# Side-chain changes in a minibinder against a Streptomyces crystallin-domain protein

The target is a beta/gamma crystallin 'Greek key' domain-containing protein from Streptomyces jumonjinensis.

Target sequence: MALTGAAMAMTLTFTTPGTAEATPQTMSIGSGAEVVAIAYEHTLFQGDALYIYGDDCRGSSWEQPLDWFPDGWNDRISSVTVRRWCSVVLYEHGSRGGLSMHLGRNGDYTNLHWFNDLASSLNLVQH

Starting minibinder: QERSEEEIREILEGQLEFYAEQKAQGKPVDEAAVKAARSVLEKGLSQEDFKRVFSLSNRAFQAAQ

A model of the two together, with the target as the first chain:
Amino acid sequence: MALTGAAMAMTLTFTTPGTAEATPQTMSIGSGAEVVAIAYEHTLFQGDALYIYGDDCRGSSWEQPLDWFPDGWNDRISSVTVRRWCSVVLYEHGSRGGLSMHLGRNGDYTNLHWFNDLASSLNLVQH
Amino acid sequence: QERSEEEIREILEGQLEFYAEQKAQGKPVDEAAVKAARSVLEKGLSQEDFKRVFSLSNRAFQAAQ
Repeated sequence: MALTGAAMAMTLTFTTPGTAEATPQTMSIGSGAEVVAIAYEHTLFQGDALYIYGDDCRGSSWEQPLDWFPDGWNDRISSVTVRRWCSVVLYEHGSRGGLSMHLGRNGDYTNLHWFNDLASSLNLVQH
Repeated sequence: QERSEEEIREILEGQLEFYAEQKAQGKPVDEAAVKAARSVLEKGLSQEDFKRVFSLSNRAFQAAQ
């Protein structure tokens, strides 16, 4: 009788997450009138999303850097949609440092492969 | 600027896995890019050669989209 309850109590052991590594949360970055790209935590546009605002890249603005991501978004991006007249260059480090990957405009990048979980900054560029 | 050998290896192995997936799907694969990536893995993980190979992989990624 009570042994069944005690056996269930034994299943309460669990590992508490270690340090507080921030988990990405759906939010927005950038300044401008349009969502020009959406970055996703997981492949296939799954997980939380980072909505990237910018100006249309057809005008006099041919680049719009975002030199840091908000808390929880560094090294988390695995898929990206790119829209409007901008392309996205992802960078491994903040301030557009390190390795980079160019994502052409109007693309659905379901999997960044070797760049999954690497990006920590980006640039919105005309081409 | 100097990347650890472990990081270079992980990236190049990921690129080779991507190329293998493309080939398994019947898609064209730039065999020179494959050979270059494999060569860096086998010959000592030079930073200069890695950068060139990485650029080739980015072009291959875009072409596959």

All structures and effects on binding described here are computational predictions, not measurements.

## The N-terminal loop and helices 1 and 3

The first variant, R3N, is computed to be strongly unfavorable relative to the starting design. In the binder's N-terminal loop, Arg3 forms a salt bridge with target Glu92 and rests against target Leu99. With asparagine there, the complex can no longer be modelled with confidence. This short, neutral side chain probably cannot replace either interaction, though the variant does not show which matters more.

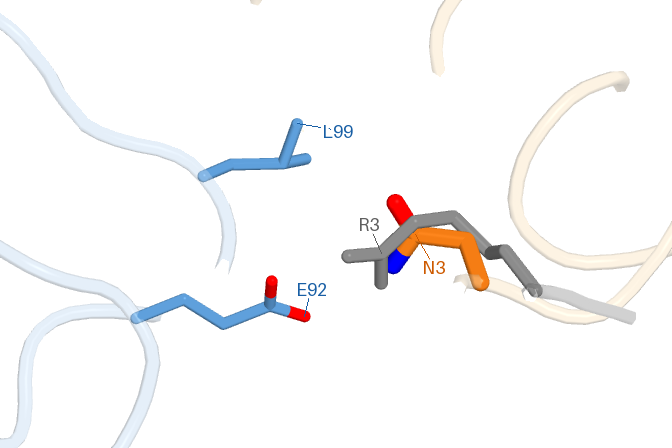
R3N laid onto the earlier design's pose near target Glu92 and Leu99, with the old side chain gray, the new one orange and target residues blue. Here and below, any dashes link polar atoms that lie close in one sampled model; the text goes by what most predictions agree on, which may be fewer bonds.

Q15I and Q62E, made together in the starting design, are computed to be favorable. On binder helix 1, Ile15 touches target Trp114 as the glutamine did, but offers the ring a wholly nonpolar surface. On helix 3, Glu62 keeps the hydrogen bond to target His102 and trades one with that residue's backbone for one with the backbone of Gly104. Binder Asn58 also gains contact with target Met101 and a hydrogen bond to Trp114. Neither change can be credited alone, and both carry forward in what is now the current lead.

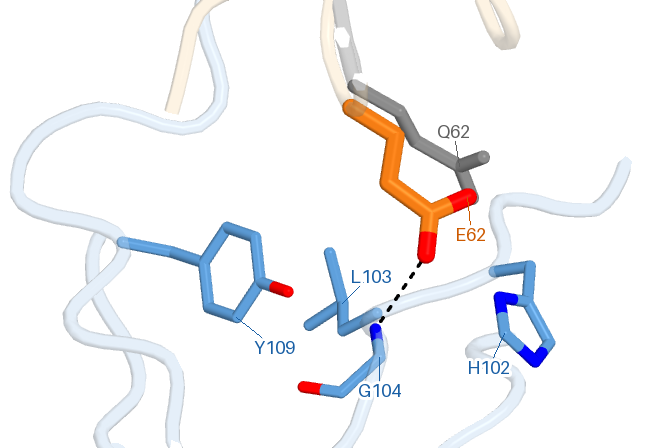
Q62E with target His102, Leu103, Gly104 and Tyr109.

## Around target Trp114

For N58F, the computed effect is strongly unfavorable. Asn58, on binder helix 3, hydrogen-bonds to the target's Ser100 backbone and to Trp114 while lying against Met101. The variant yields no reliable binding arrangement. A phenyl ring cannot make those hydrogen bonds and may be too bulky for the space.

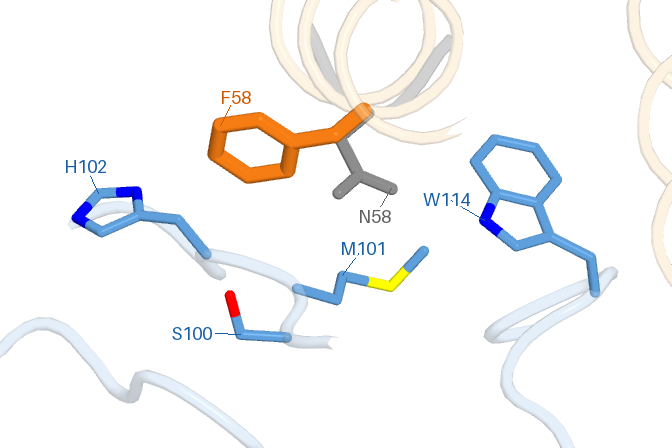
N58F with target Ser100, Met101, His102 and Trp114.

F18V is computed to be unfavorable. Like the phenylalanine it replaces on helix 1, valine touches target His113 and Trp114, but binder Ile11 loses its contact with Trp114. A smaller side chain likely covers the target's rings less fully and may let the helix shift.

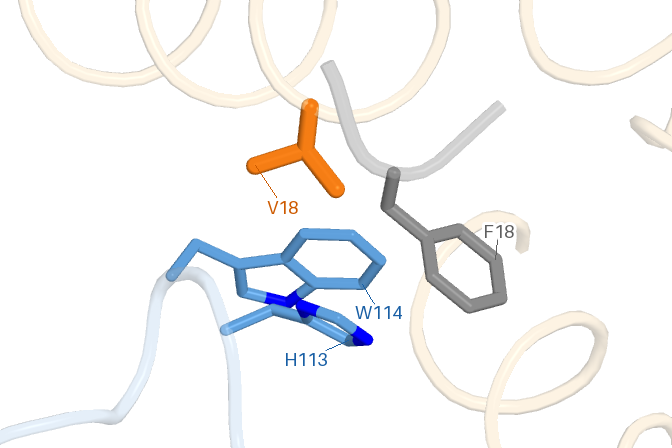
F18V with target His113 and Trp114.

Combining F18Y with N58D gives a variant computed to be strongly unfavorable. Binder Tyr18 retains the contacts with target His113 and Trp114. Asp58 hydrogen-bonds to the target's His102 backbone in place of asparagine's interactions with Ser100, Met101 and Trp114, and binder Glu62 loses its bond to the Gly104 backbone. The visible disruption centers on helix 3, but this variant alone cannot separate the two changes.

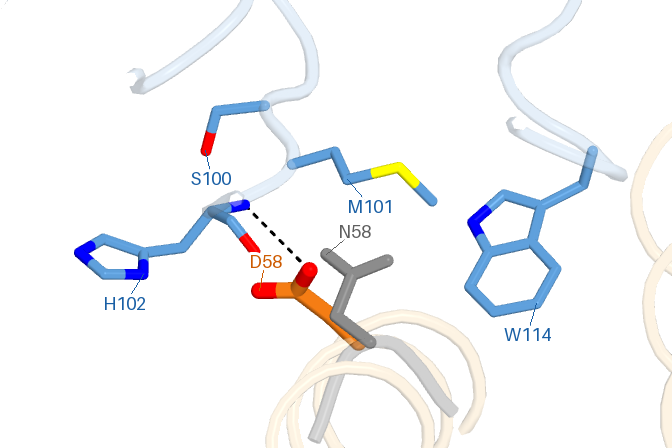
N58D with target Ser100, Met101, His102 and Trp114.

## The patch at target Leu99

The change F50M is computed to be highly unfavorable. Phe50 on binder helix 3 sits against target Leu99, whereas methionine finds no stable partner. Further along the helix, Phe54 loses target Phe115, and Asn58 and Glu62 lose their hydrogen bonds to Trp114 and Gly104, respectively, although Phe61 picks up target Leu103. The rigid ring may seat the whole helix in a way that a flexible chain does not.

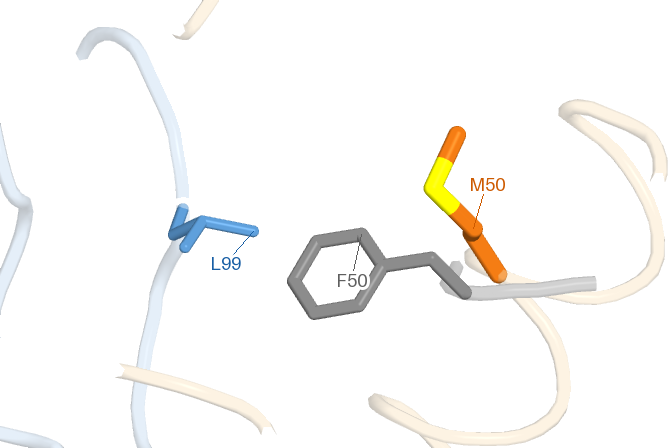
F50M with target Leu99.

R3M is computed to be favorable. Binder Met3 keeps arginine's contact with target Leu99 and gives up the salt bridge to Glu92. The gain comes even though binder Glu7 now lies near the like-charged Glu92 and Asn58 loses contact with target Met101. Read alongside R3N, this suggests that position 3 needs a side chain long enough to cover Leu99 more than it needs a positive charge. Met3 joins the current lead.

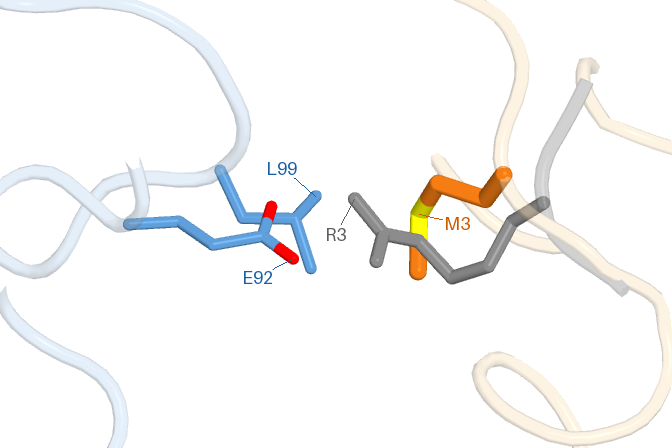
R3M with target Glu92 and Leu99.

With F50H, the computed result is strongly unfavorable. The binder's Phe50 contact with target Leu99 gives way to a complex whose geometry is uncertain. Histidine keeps a flat ring, but a smaller and more polar one, which presumably suits leucine poorly. Together with F50M, it suggests that this position needs both a ring and nonpolar character.

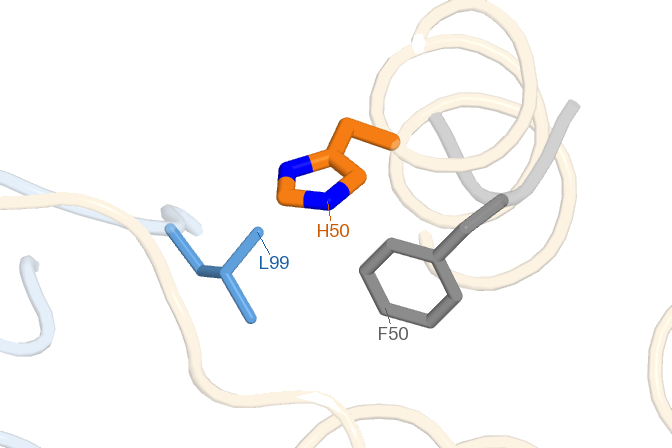
F50H laid onto the earlier design's pose beside target Leu99.

## The Ser100–Gly104 stretch and neighboring His113

On its own, N58D is computed to be strongly unfavorable. In the current lead, binder Asn58 hydrogen-bonds to the target's Ser100 backbone, and with aspartate the binder has no dependable placement. The two side chains are nearly the same size, so chemistry is the likelier explanation. Aspartate lacks the amide's hydrogen-bond donor and brings a charge that is costly to bury.

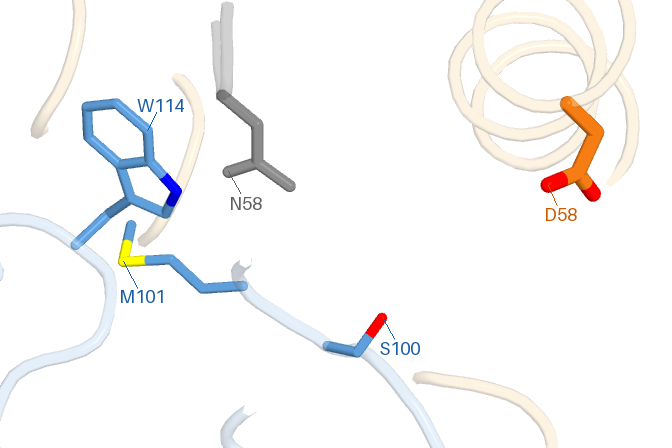
N58D laid onto the earlier design's pose near target Ser100, Met101 and Trp114.

F18L is computed to be unfavorable by a wide margin. Binder Leu18 still reaches target His113 and Trp114, while Asn58 regains target Met101 and Phe61 loses target Leu112. These small shifts do not explain so large an effect. As with valine, the missing aromatic face may matter, although size alone cannot be the reason, since leucine is the larger of the two.

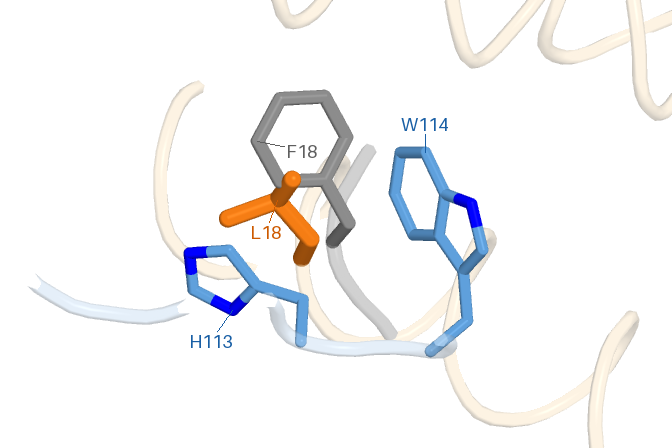
F18L with target His113 and Trp114.

Taken alone, F18Y is computed to be favorable, and Tyr18 becomes part of the current lead. It lies against target His113 and Trp114 as phenylalanine did. Binder Asn58 regains Met101 and Phe61 loses Leu112, just as with leucine, so those shifts cannot account for the gain. Tyrosine preserves the aromatic face and adds a hydroxyl that may suit a partly exposed position, though no new hydrogen bond appears. The single changes now point to N58D as the likely liability in the earlier pair.

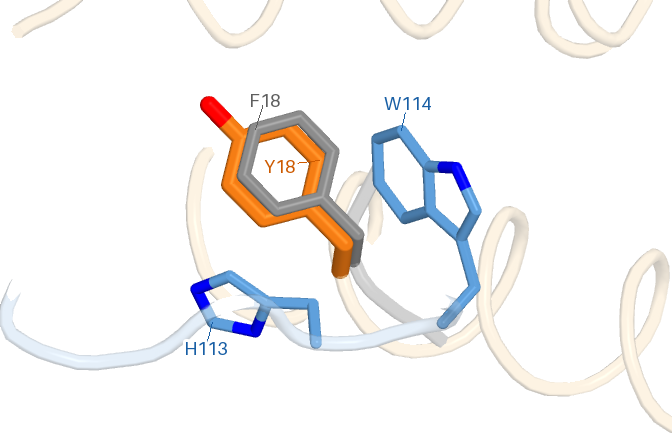
F18Y with target His113 and Trp114.

The computed effect of E62F is strongly unfavorable. Binder Glu62 lies against target His102 and hydrogen-bonds to both that residue and the Gly104 backbone. Phenylalanine gives all of this up and touches target Leu103 instead. A new nonpolar contact apparently does not make up for the lost polar ones.

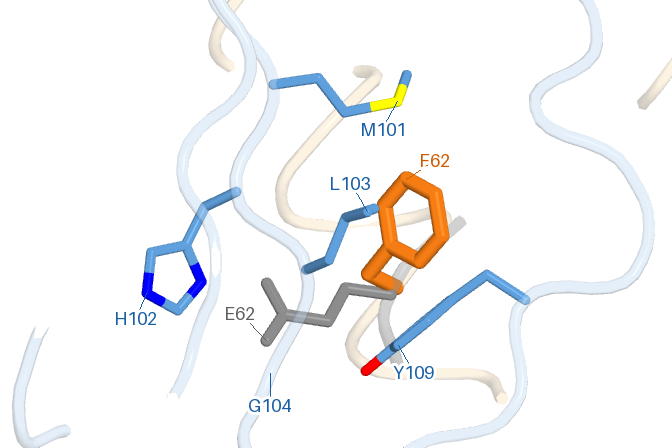
E62F with target Met101, His102, Leu103, Gly104 and Tyr109.

## Helix 1 against target His113 and Trp114

Y18Q is computed to be highly unfavorable. Binder Gln18 still touches target His113 and even hydrogen-bonds to it, but it no longer reaches Trp114. Binder Phe54 also loses a contact with target Ser100. Every non-aromatic residue tried at position 18 falls short, which suggests that a broad ring spanning His113 and Trp114 is worth more than an added hydrogen bond.

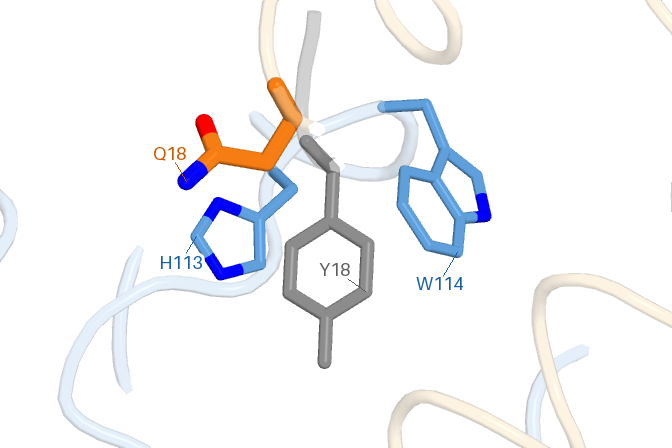
Y18Q with target His113 and Trp114.

For I15L, the outcome is computed to be unfavorable. Both isomers contact target Trp114 from binder helix 1, and the only loss is between binder Phe54 and target Ser100. The contacts offer little explanation, but isoleucine's branch near the backbone may fit the tryptophan more closely.

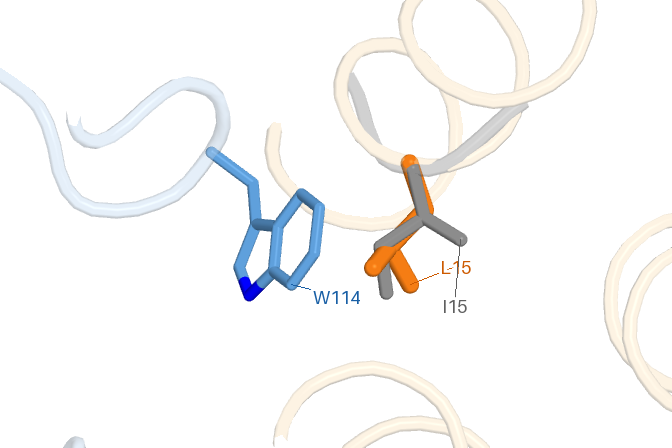
I15L with target Trp114.

E21Q is computed to be essentially neutral, and the current lead keeps Glu21. Either side chain on binder helix 1 only grazes target His113, so the charge at this peripheral position seems to matter little.

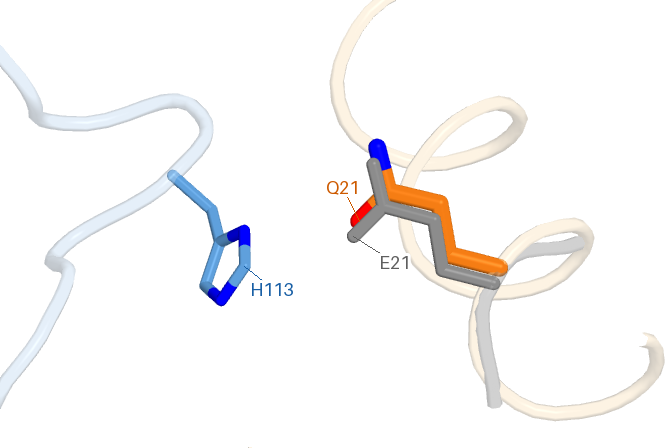
E21Q with target His113.

## Helix 3 along the His102 strand

Together, I15L and N58H are computed to be strongly unfavorable. The current lead has Ile15 against target Trp114 and Asn58 engaging target Ser100, Met101 and Trp114, while the variant cannot be placed on the target with confidence. I15L alone has a milder cost, so His58 probably adds to the damage. Its ring can form hydrogen bonds, but perhaps not with the geometry of asparagine's amide.

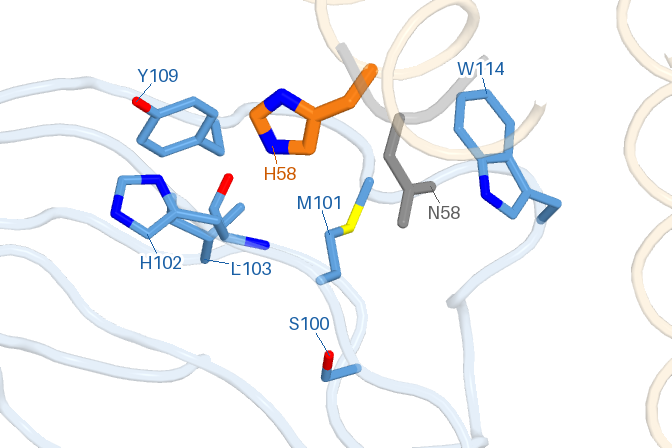
N58H with target Ser100, Met101, His102, Leu103, Tyr109 and Trp114.

The change E62N is computed to be unfavorable. Binder Asn62 hydrogen-bonds to the backbone of target His102, but lacks glutamate's interactions with the histidine side chain and the Gly104 backbone. Remaining polar may explain why it costs less than phenylalanine, while its shorter reach or missing charge may keep it from matching glutamate.

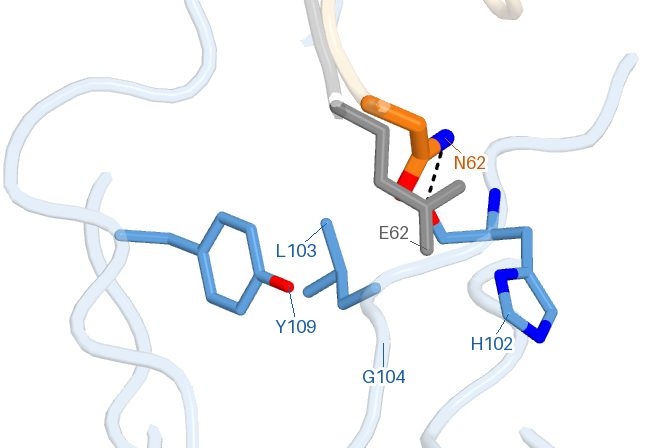
E62N with target His102, Leu103, Gly104 and Tyr109.

Pairing N58Q with E62Y is computed to be strongly unfavorable. Binder Gln58 keeps the bond to the target's Ser100 backbone and the contact with Met101, but loses the hydrogen bond to Trp114. Tyr62 leans on target His102 without bonding to it or to Gly104, and binder Phe54 loses Ser100. Both changes remove hydrogen bonds, so the cost cannot be assigned to either one.

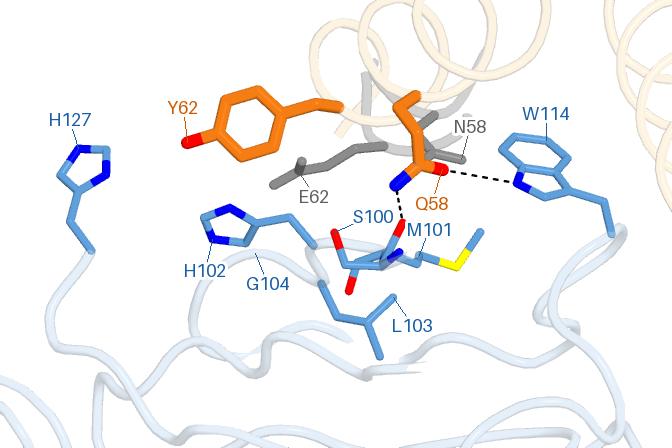
N58Q and E62Y with target Ser100, Met101, His102, Leu103, Gly104, Trp114 and His127.

## What the target wants from a binder

The best design overall carries R3M, Q15I, F18Y and Q62E. It is computed to be far more favorable than the starting design, and its interface is modelled with confidence.

Final minibinder: QEMSEEEIREILEGILEYYAEQKAQGKPVDEAAVKAARSVLEKGLSQEDFKRVFSLSNRAFEAAQ

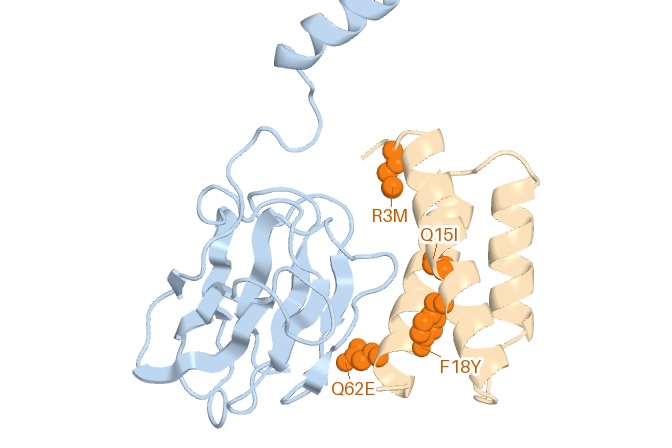
The final complex, with the target pale blue, the binder pale orange and the side chains that differ from the start as orange spheres.

The predictions favor a largely nonpolar cover for target Trp114, which is contacted by binder Ile11, Ile15, Tyr18, Phe54, Ser57 and Phe61. Position 18 does best with an aromatic ring against His113 and Trp114, preferably tyrosine, and position 15 prefers isoleucine to leucine. At target Leu99, they favor a long nonpolar side chain at binder position 3 and phenylalanine at 50. Binder Phe54 also touches Leu99, and Phe61 reaches target Met101 and Tyr109, but neither was varied, so their importance is inferred from contacts alone.

Along the target's Ser100–Gly104 stretch, the predictions favor polar side chains of the right length. Asparagine at binder position 58 bridges the Ser100 backbone and Trp114, and every variant replacing it is computed to be strongly unfavorable. Glutamate at 62 reaches both His102 and the Gly104 backbone.

The predictions argue against asparagine at binder position 3, non-aromatic residues at 18, methionine or histidine at 50, a ring or negative charge at 58, and phenylalanine or asparagine at 62. The salt bridge to target Glu92 appears dispensable as long as Leu99 stays covered, and binder position 21 accepts glutamate and glutamine about equally.